Changing a minibinder against a DUF3757 domain-containing protein

The target is a DUF3757 domain-containing protein, and the sequence used here may be one domain of it. Its binding site is a patch of strands and adjoining loops, where charged side chains lie beside small nonpolar surfaces.

Target sequence: MKSALLAGVLAMVSLMDSTHAATSTCPPIQDIKQTEMANGGYRYEASYPDGRTWVGANLQATASYLTDSTFHDARYDATDQSVTCTYKGPMNNDASFSVRLKPVLDWNLLPIGDWKGTYCEAMEVAKCSFTHR

Starting minibinder, 88 residues: MTQVEKNIALYKERGEKLLEIYEKIPESDFTKEQIKKFEHIYSDHDLLLDMLKAGEVKDKKSQKMFFKRLEEMYKSMKSVIENVLKNN

Predicted complex (target, then binder):
Amino acid sequence: MKSALLAGVLAMVSLMDSTHAATSTCPPIQDIKQTEMANGGYRYEASYPDGRTWVGANLQATASYLTDSTFHDARYDATDQSVTCTYKGPMNNDASFSVRLKPVLDWNLLPIGDWKGTYCEAMEVAKCSFTHR
Amino acid sequence: MTQVEKNIALYKERGEKLLEIYEKIPESDFTKEQIKKFEHIYSDHDLLLDMLKAGEVKDKKSQKMFFKRLEEMYKSMKSVIENVLKNN
């Protein structure tokens, strides 16, 4: 696999010499793609601007889990430097899946969001924005 | 080392050995479908191991389900390799 793309840092990067990406969020659900695994269940993927991929799986998922779910929460785990995004269906946990990105270095919450420490539960991914290096 | 950690190590080692064999077989000995099948299953197998290693699968029932699936994936990958070697 190639196409190591560095496009996100065009133009006037010198003014943002601190390499402060704008805001980063969990992927909006419409950006998540599902692929059926060989023995059932689904793999979930979404592109990240630096060429990495949010990835997760649910062995018991059906195709409708993606269409029936909405963003539920984000969690940062300092131990493995990862952000995990969880999406849940309207009927409690019937349709649930997560995707994870790592490493997320120098993670910081955005104060105007809904972060409580390293956990953020909100209706919209924008409410769980963070920065990282 | 916990039993979960031992099982993770087992499937990691078995998967790596199959990948090593896969990489040594000339690409021309595979059909396109065999390549896609092996690589698809290997990628999913690796993902499940990474989720277990990261602690994303906490309850014992779910862990058993993951290891059962890893066993099935291992057998499927091995079967692809065996069929390629038998026919070439």

All structures and binding effects here are computed estimates that experiments would have to confirm.

At the start, the binder's second helix lies across target R43 and the strand from V55 to A57, while its third helix meets target loop residues N39, L59 and Q60. Each trial is made on the parent, the best design so far, and compared with it. Residues belong to the binder unless marked as the target's.

Trial 1 makes I41V and L48Y in helix 2 and R69Q in helix 3. I41 has no stable contact, and L48 rests on target L59. R69 lies against target N39 and L59 and hydrogen-bonds to the target backbone at N39 and G40. The way I see it, this set is a large predicted loss for binding. The binder shifts, Y48 meets target M37 instead, and Q69 makes only a hydrogen bond to target N39. Losing hold of target L59 at both positions may be the cost.

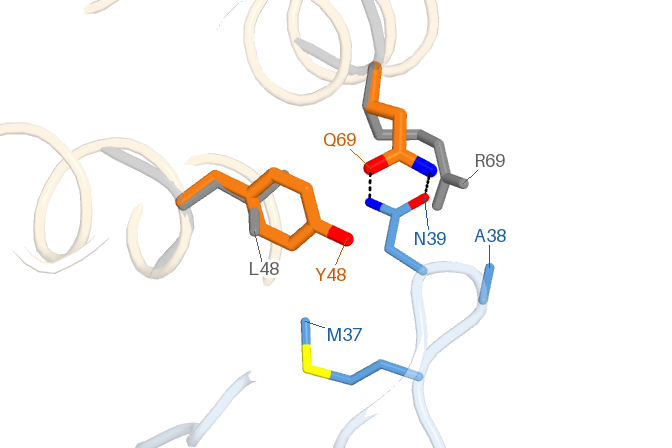
R69Q and L48Y near target M37, A38 and N39, with the old binder laid onto the new pose, old side chains gray, new ones orange and target residues blue. In every panel, a dashed line is a polar contact in that particular model; the description keeps to bonds found in a majority of the models.

Trial 2 makes I41E, L47F and L48S, all in helix 2. I41 is free of the target, L47 nestles against target R43, V55, G56 and A57, and L48 touches target L59. Predicted binding with these changes worsens. In a shifted pose, F47 keeps only target V55 and G56, while E41 and S48 find no partner. The ring may fit less well than leucine, and serine offers little nonpolar surface.

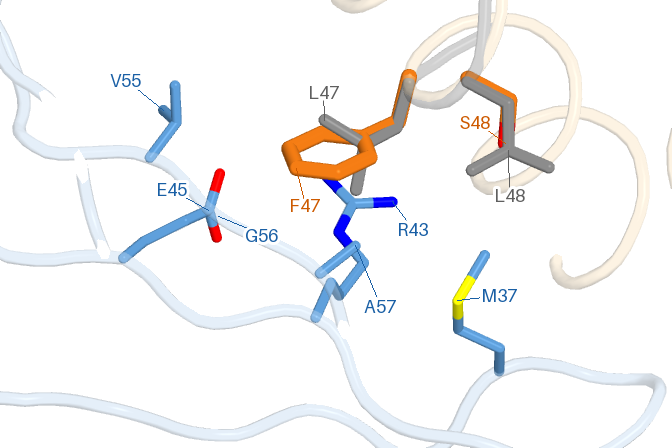
L47F and L48S near target M37, R43, V55 and G56, with the old binder overlaid on the new pose.

Trial 3 makes I41W, M65L and R69H. I41 has no regular partner, M65 in helix 3 touches target L59 and Q60, and R69 holds the target's N39 loop. When these changes enter the parent, modelled binding is weakened. W41 reaches target A38 and L65 keeps methionine's contacts, but H69 lacks the bond to target G40. Histidine may be too short to span the loop as arginine does.

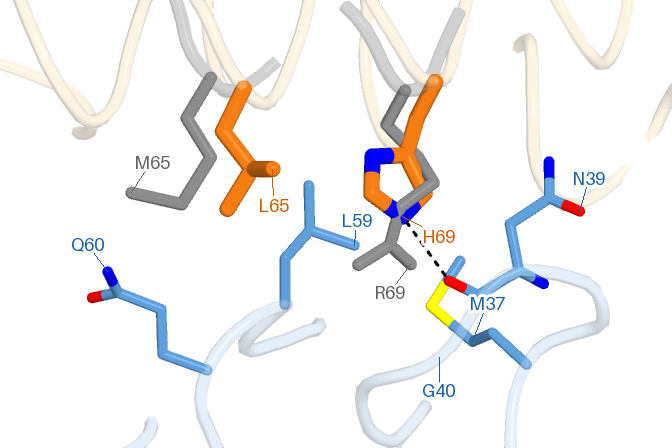
R69H and M65L beside target N39, G40, L59 and Q60.

Trial 4 makes L47Q and D50N in helix 2. L47 sits on the target's strands, and D50 forms a salt bridge with target K102. For the binder carrying this pair, computed association is strongly disfavored relative to the parent. No reliable placement emerges, so new contacts are unknown. A polar amide on a nonpolar patch and the loss of a charge pair are both plausible costs.

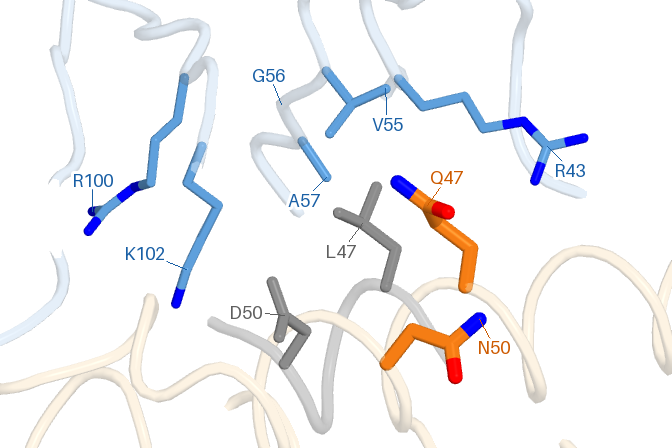
L47Q and D50N with target R43, V55, A57 and K102.

Trial 5 makes E27D in a loop and M65L and M73N in helix 3. Only M65 has lasting contacts, with target L59 and Q60. Seemingly, this variant's predicted affinity is higher than the parent's, and all three changes are carried forward. N73 hydrogen-bonds to target N39 in place of E72, L65 keeps target Q60, and D27 has no partner. H40 and D44 gain contacts with target A38, while D50 loses its salt bridge. A better fit around the target's A38 and N39 may explain the gain, though no change is isolated.

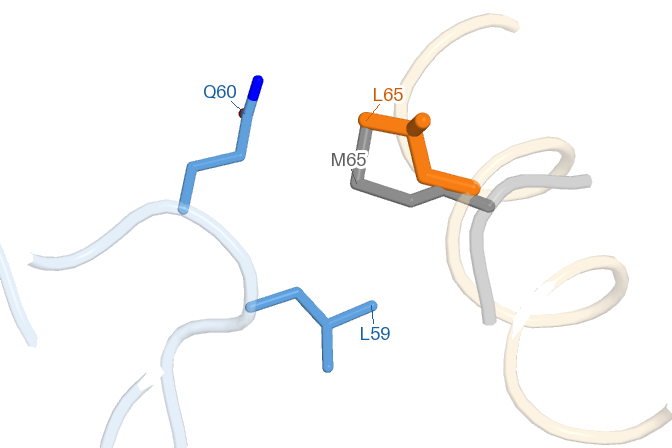
M65L beside target L59 and Q60.

Trial 6 makes H40Y, L65K and R69K. H40 in helix 2 touches target M37 and A38, L65 touches target Q60, and R69 bonds to target N39 and G40. As I read the prediction, this is a large loss for binding. K69 preserves arginine's contacts, but Y40 disengages and K65 only grazes the target. That lost packing may outweigh new contacts elsewhere with target K2, L6 and A38.

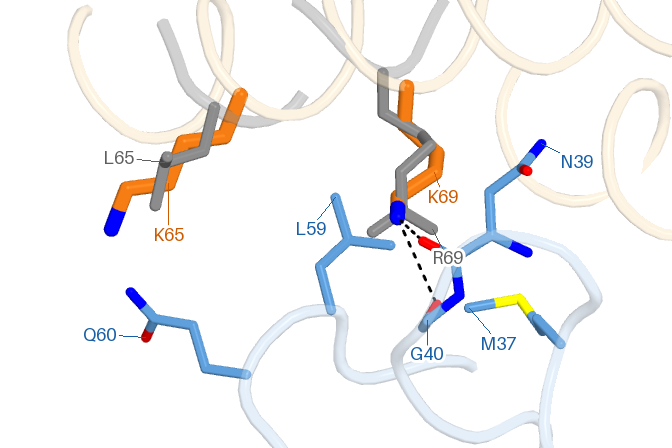
R69K and L65K beside target N39, G40, L59 and Q60.

Trial 7 makes D44L and A54R in helix 2. D44 touches target M37, bonds to the backbone of target A38 and pairs with target R43; A54 brushes target D80 and R100. Modelled binding with this pair worsens sharply. The binder's position becomes uncertain. Leucine cannot replace aspartate's polar bonds, and an arginine near target R100 could add repulsion.

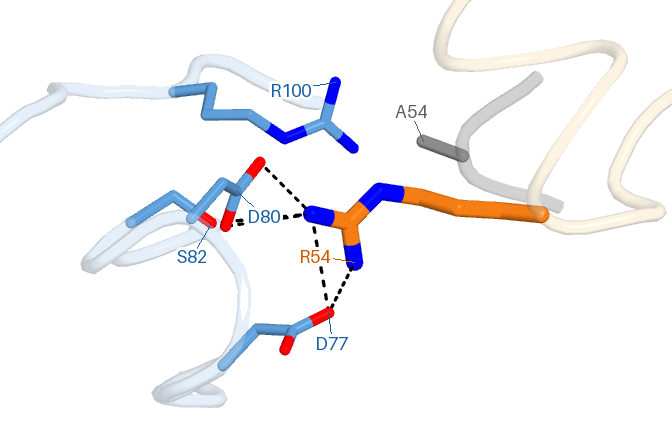
A54R with target D77, D80, S82 and R100.

Trial 8 makes S43Y, M51Y and R69W. In helix 2, S43 hydrogen-bonds to target R43 and M51 rests on target A57, while R69 reaches the target's N39 loop from helix 3. When these changes are introduced, predicted binding is greatly weakened. There is no dependable structure to interpret. Three bulky rings may crowd the interface, but their separate effects are unknown.

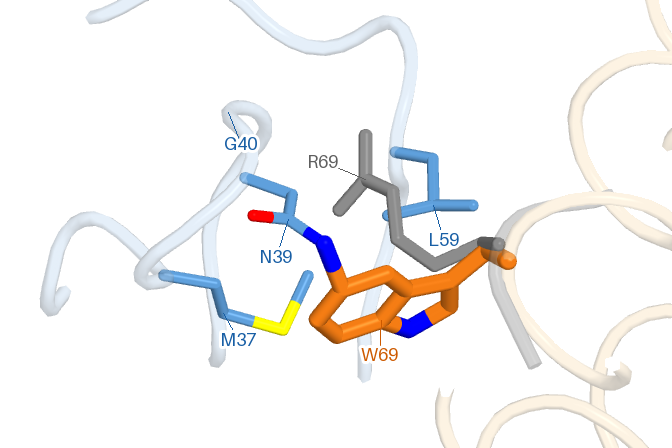
R69W with target M37, N39, G40 and L59.

Trial 9 makes L47Y, L65I and E72M. L47 contacts target R43, V55 and A57, L65 meets target Q60, and E72 in helix 3 skims target N39. For this binder, predicted association is on par with the parent, which stays. Y47 lies against target R43, E45 and G56 and hydrogen-bonds to the target backbone at Y44 and G56. I65 moves to target L59, and M72 settles on target N39. Tyrosine's polar bonds may offset the leucine packing it gives up.

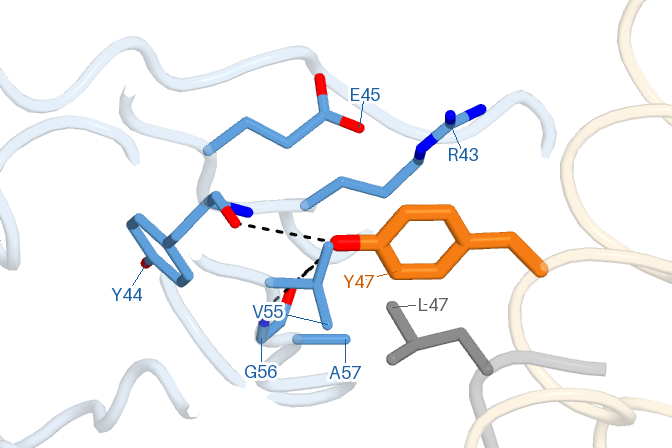
L47Y among target R43, Y44, E45 and G56.

Trial 10 makes I41M and L47M. I41 lightly touches target A38, and L47 spans target R43, V55 and A57. This variant's computed affinity appears far lower than the parent's. M41 leans on target A38, but M47 retains only target R43, and S43 loses its backbone bond to that residue. Flexible methionine probably joins the two target strands less well than branched leucine.

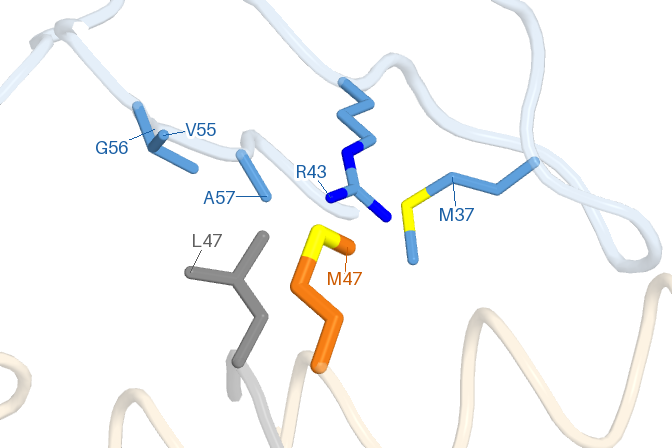
L47M among target R43, V55, G56 and A57.

Trial 11 makes L48I in helix 2 and F66V in helix 3. Both old residues press on target L59. The way I see it, the pair is a predicted loss for binding. I48 keeps target L59 and adds target M37, but V66 hardly reaches the target and L65 leaves target Q60. D50 gains salt bridges to target R100 and K102, apparently too little to repay the loss of the broad aromatic surface.

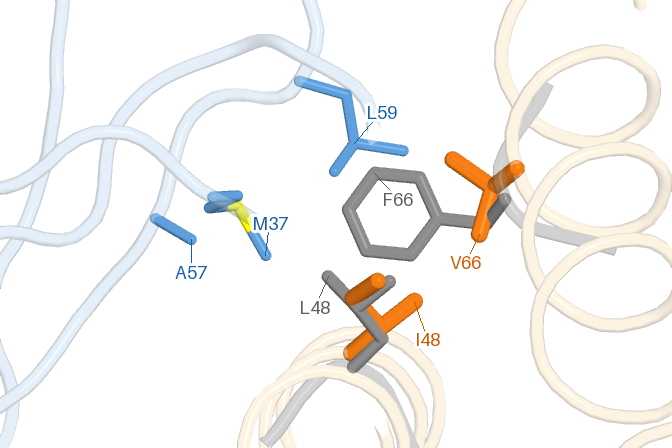
L48I and F66V beside target M37, A57 and L59.

Trial 12 makes L47V, L48F and E56R. The leucines cover the target's strands and its L59, and loop residue E56 forms a salt bridge with target R100. Expected binding with these changes worsens greatly. No trustworthy arrangement is found. Valine may be too short, phenylalanine too bulky, or the new arginine repelled by target R100.

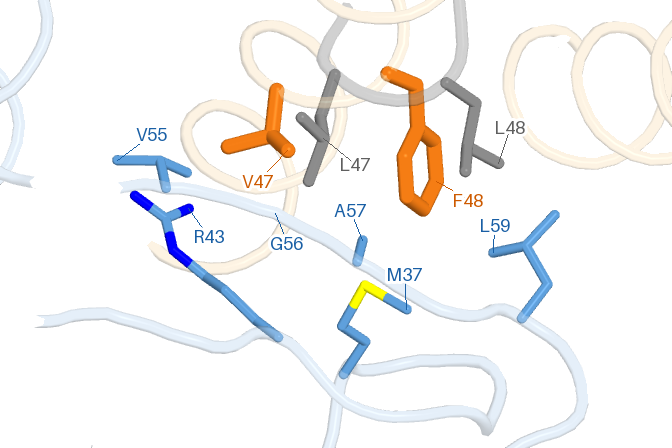
L47V and L48F with target R43, V55, A57 and L59.

Trial 13 makes S43W, M51L and A54D. S43 bonds to target R43, M51 touches target A57, and A54 borders target D80 and R100. When the parent takes these changes, computed binding is much weakened. W43 lies on target T35 and R43, L51 keeps target A57, and D54 meets target R100 and K102. However, D44 loses its salt bridge to target R43 and L65 leaves target Q60, which may matter more than the additions.

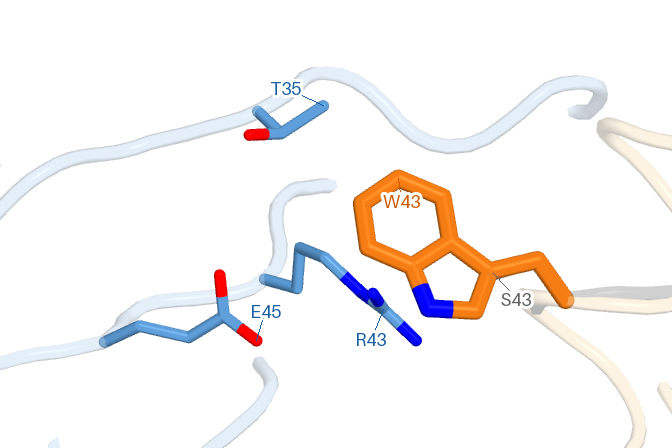
S43W near target T35, R43 and E45, with the old binder overlaid on the new pose.

Trial 14 makes E56K and L65I. E56 pairs with target R100, and L65 rests on target Q60. For the binder carrying both, modelled association is strongly disfavored relative to the parent. The binder moves, both new side chains make only glancing contact, and S43 loses its bonds to target R43, although D46 and D50 gain salt bridges. Since L65I is tolerated in trial 9, the charge reversal is the likelier cause.

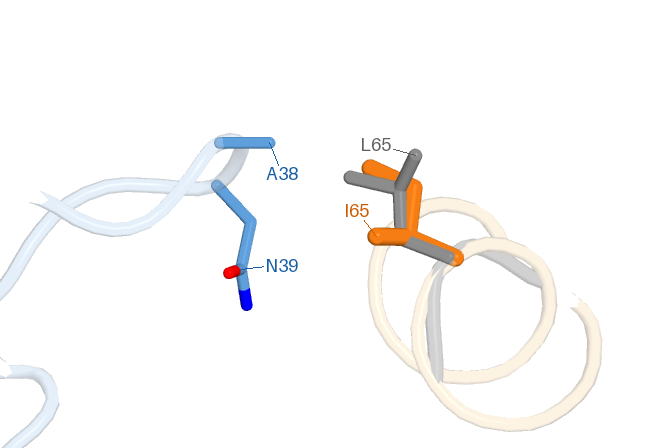
L65I near target A38 and N39, with the old binder overlaid on the new pose.

Trial 15 makes L48V and R69I. Both old residues touch target L59, and R69 also bonds to the target backbone at N39 and G40. Seemingly, this variant's predicted affinity is lower than the parent's. V48 only brushes target M37, while I69 keeps the packing but has no side-chain hydrogen-bond donor. Contacts gained elsewhere with target L5 and L6 apparently fail to compensate.

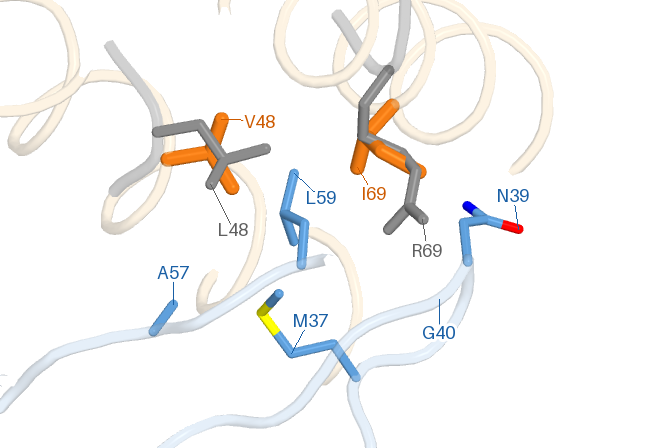
R69I and L48V beside target M37, N39, G40 and L59.

Trial 16 makes D44A, R69Q and N73T. All three old residues hydrogen-bond to the target stretch from A38 to G40, and D44 also pairs with target R43. To my reading, this is a large loss for predicted binding. The complex has no well-defined geometry. Shortening all three side chains probably dismantles the polar network around that loop.

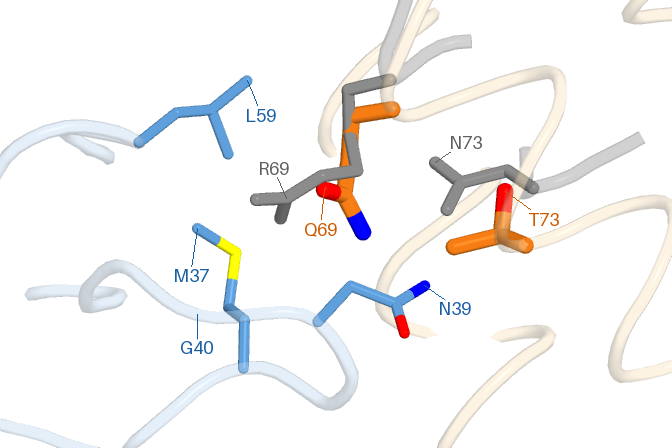
R69Q and N73T with target M37, N39, G40 and L59.

Trial 17 makes H40V and L48M. H40 covers target M37 and A38, and L48 meets target L59. Computed binding with this pair worsens. M48 touches target M37 and L59, and D50 gains salt bridges to target R100 and K102, but V40 makes no lasting contact. As in trial 6, losing histidine's fit against the target may contribute.

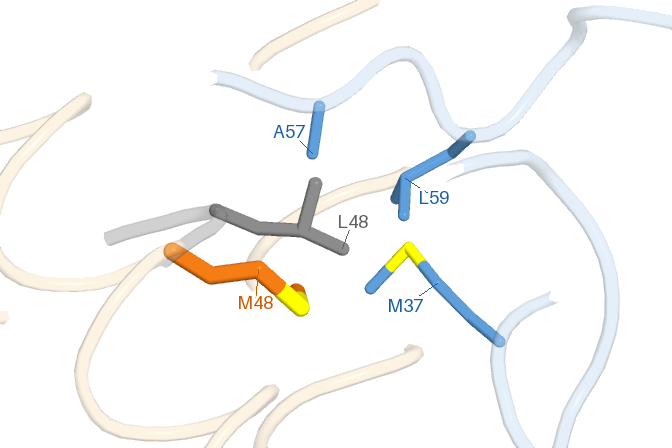
L48M beside target M37, A57 and L59.

Trial 18 makes L65N and N73M, the latter restoring the starting residue. L65 touches target Q60, and N73 bonds to target N39. When these changes enter the parent, predicted binding is weakened. Both replacements only skim the target, and D44 loses its bond to target A38. This fits a useful role for N73 in trial 5, though L65N could equally be responsible.

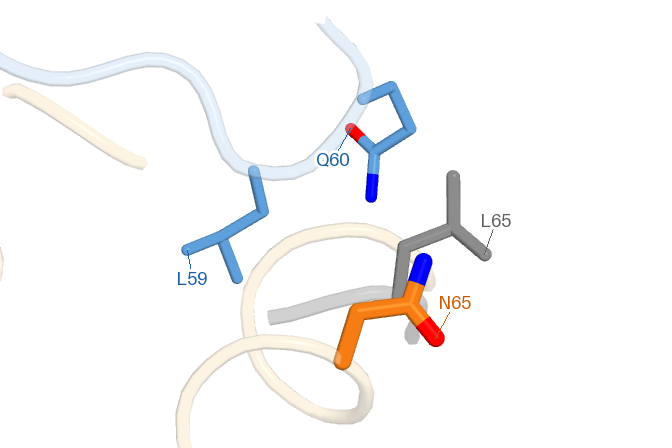
L65N beside target L59 and Q60.

Trial 19 makes S43Y and F66Y. S43 hydrogen-bonds to target R43, and F66 lies on target L59. For the binder carrying this pair, predicted association is favored over the parent, and both changes are kept. Y43 lies against target L5, V9 and R43 and hydrogen-bonds to target E45. Y66 keeps target L59 and adds a bond to its backbone. The binder shifts, bringing E39 and Y42 onto target L6 while H40 and D44 release target A38. Each tyrosine combines packing with a polar bond, so either may supply the gain. The large predicted loss with S43Y in trial 8 may therefore reflect its companions.

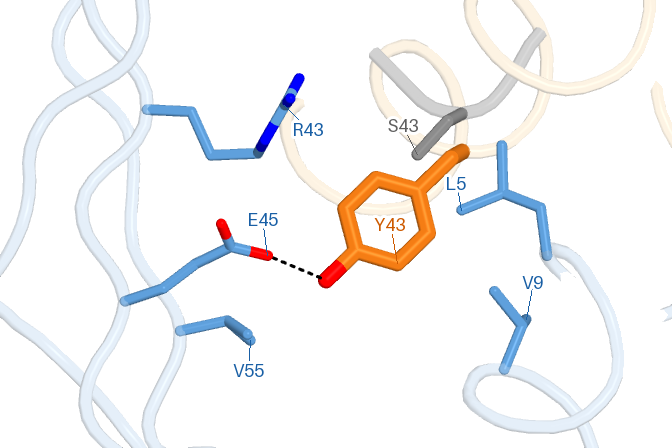
S43Y among target L5, V9, R43, E45 and V55.

The best design overall comes from trial 19 and carries E27D, S43Y, M65L, F66Y and M73N. It is predicted to bind far better than the start, with a confidently modelled interface.

Final sequence: MTQVEKNIALYKERGEKLLEIYEKIPDSDFTKEQIKKFEHIYYDHDLLLDMLKAGEVKDKKSQKLYFKRLEENYKSMKSVIENVLKNN

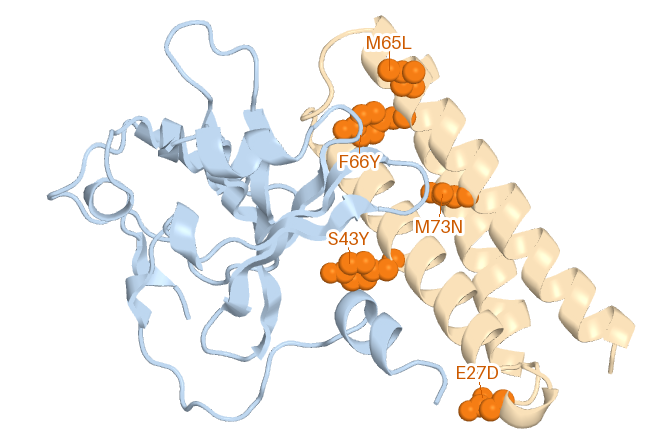
The whole final complex, with the target pale blue, the binder pale orange and side chains that differ from the start as orange spheres.

The predictions favor a binder whose second helix offers an acid at 44 for target R43, leucine at 47 for the strand surface, and leucine at 48 for target L59. Tyrosine at 47 is tolerated in one combination. Tyrosines at 43 and 66 are favored as a pair, each supplying a ring and a hydrogen bond. On helix 3, the preferred designs keep leucine at 65 against target Q60 and arginine at 69, whose long side chain bonds to the target backbone from A38 to G40. They also retain H40 and N73, although neither holds a steady contact in the final pose.

At the edges, the predictions favor acidic residues facing the target's basic ones. In the final model D50 pairs with target R100 and K102, despite lying near target D80, and D27 pairs with target K2, while E56 hydrogen-bonds to target S98. Judging from changes made in groups, the things to avoid are positive charge at 56, loss of the acid at 44, replacement of arginine at 69, and smaller side chains at 47, 48 or 66. New peripheral contacts seldom appear to repay damage to these central ones.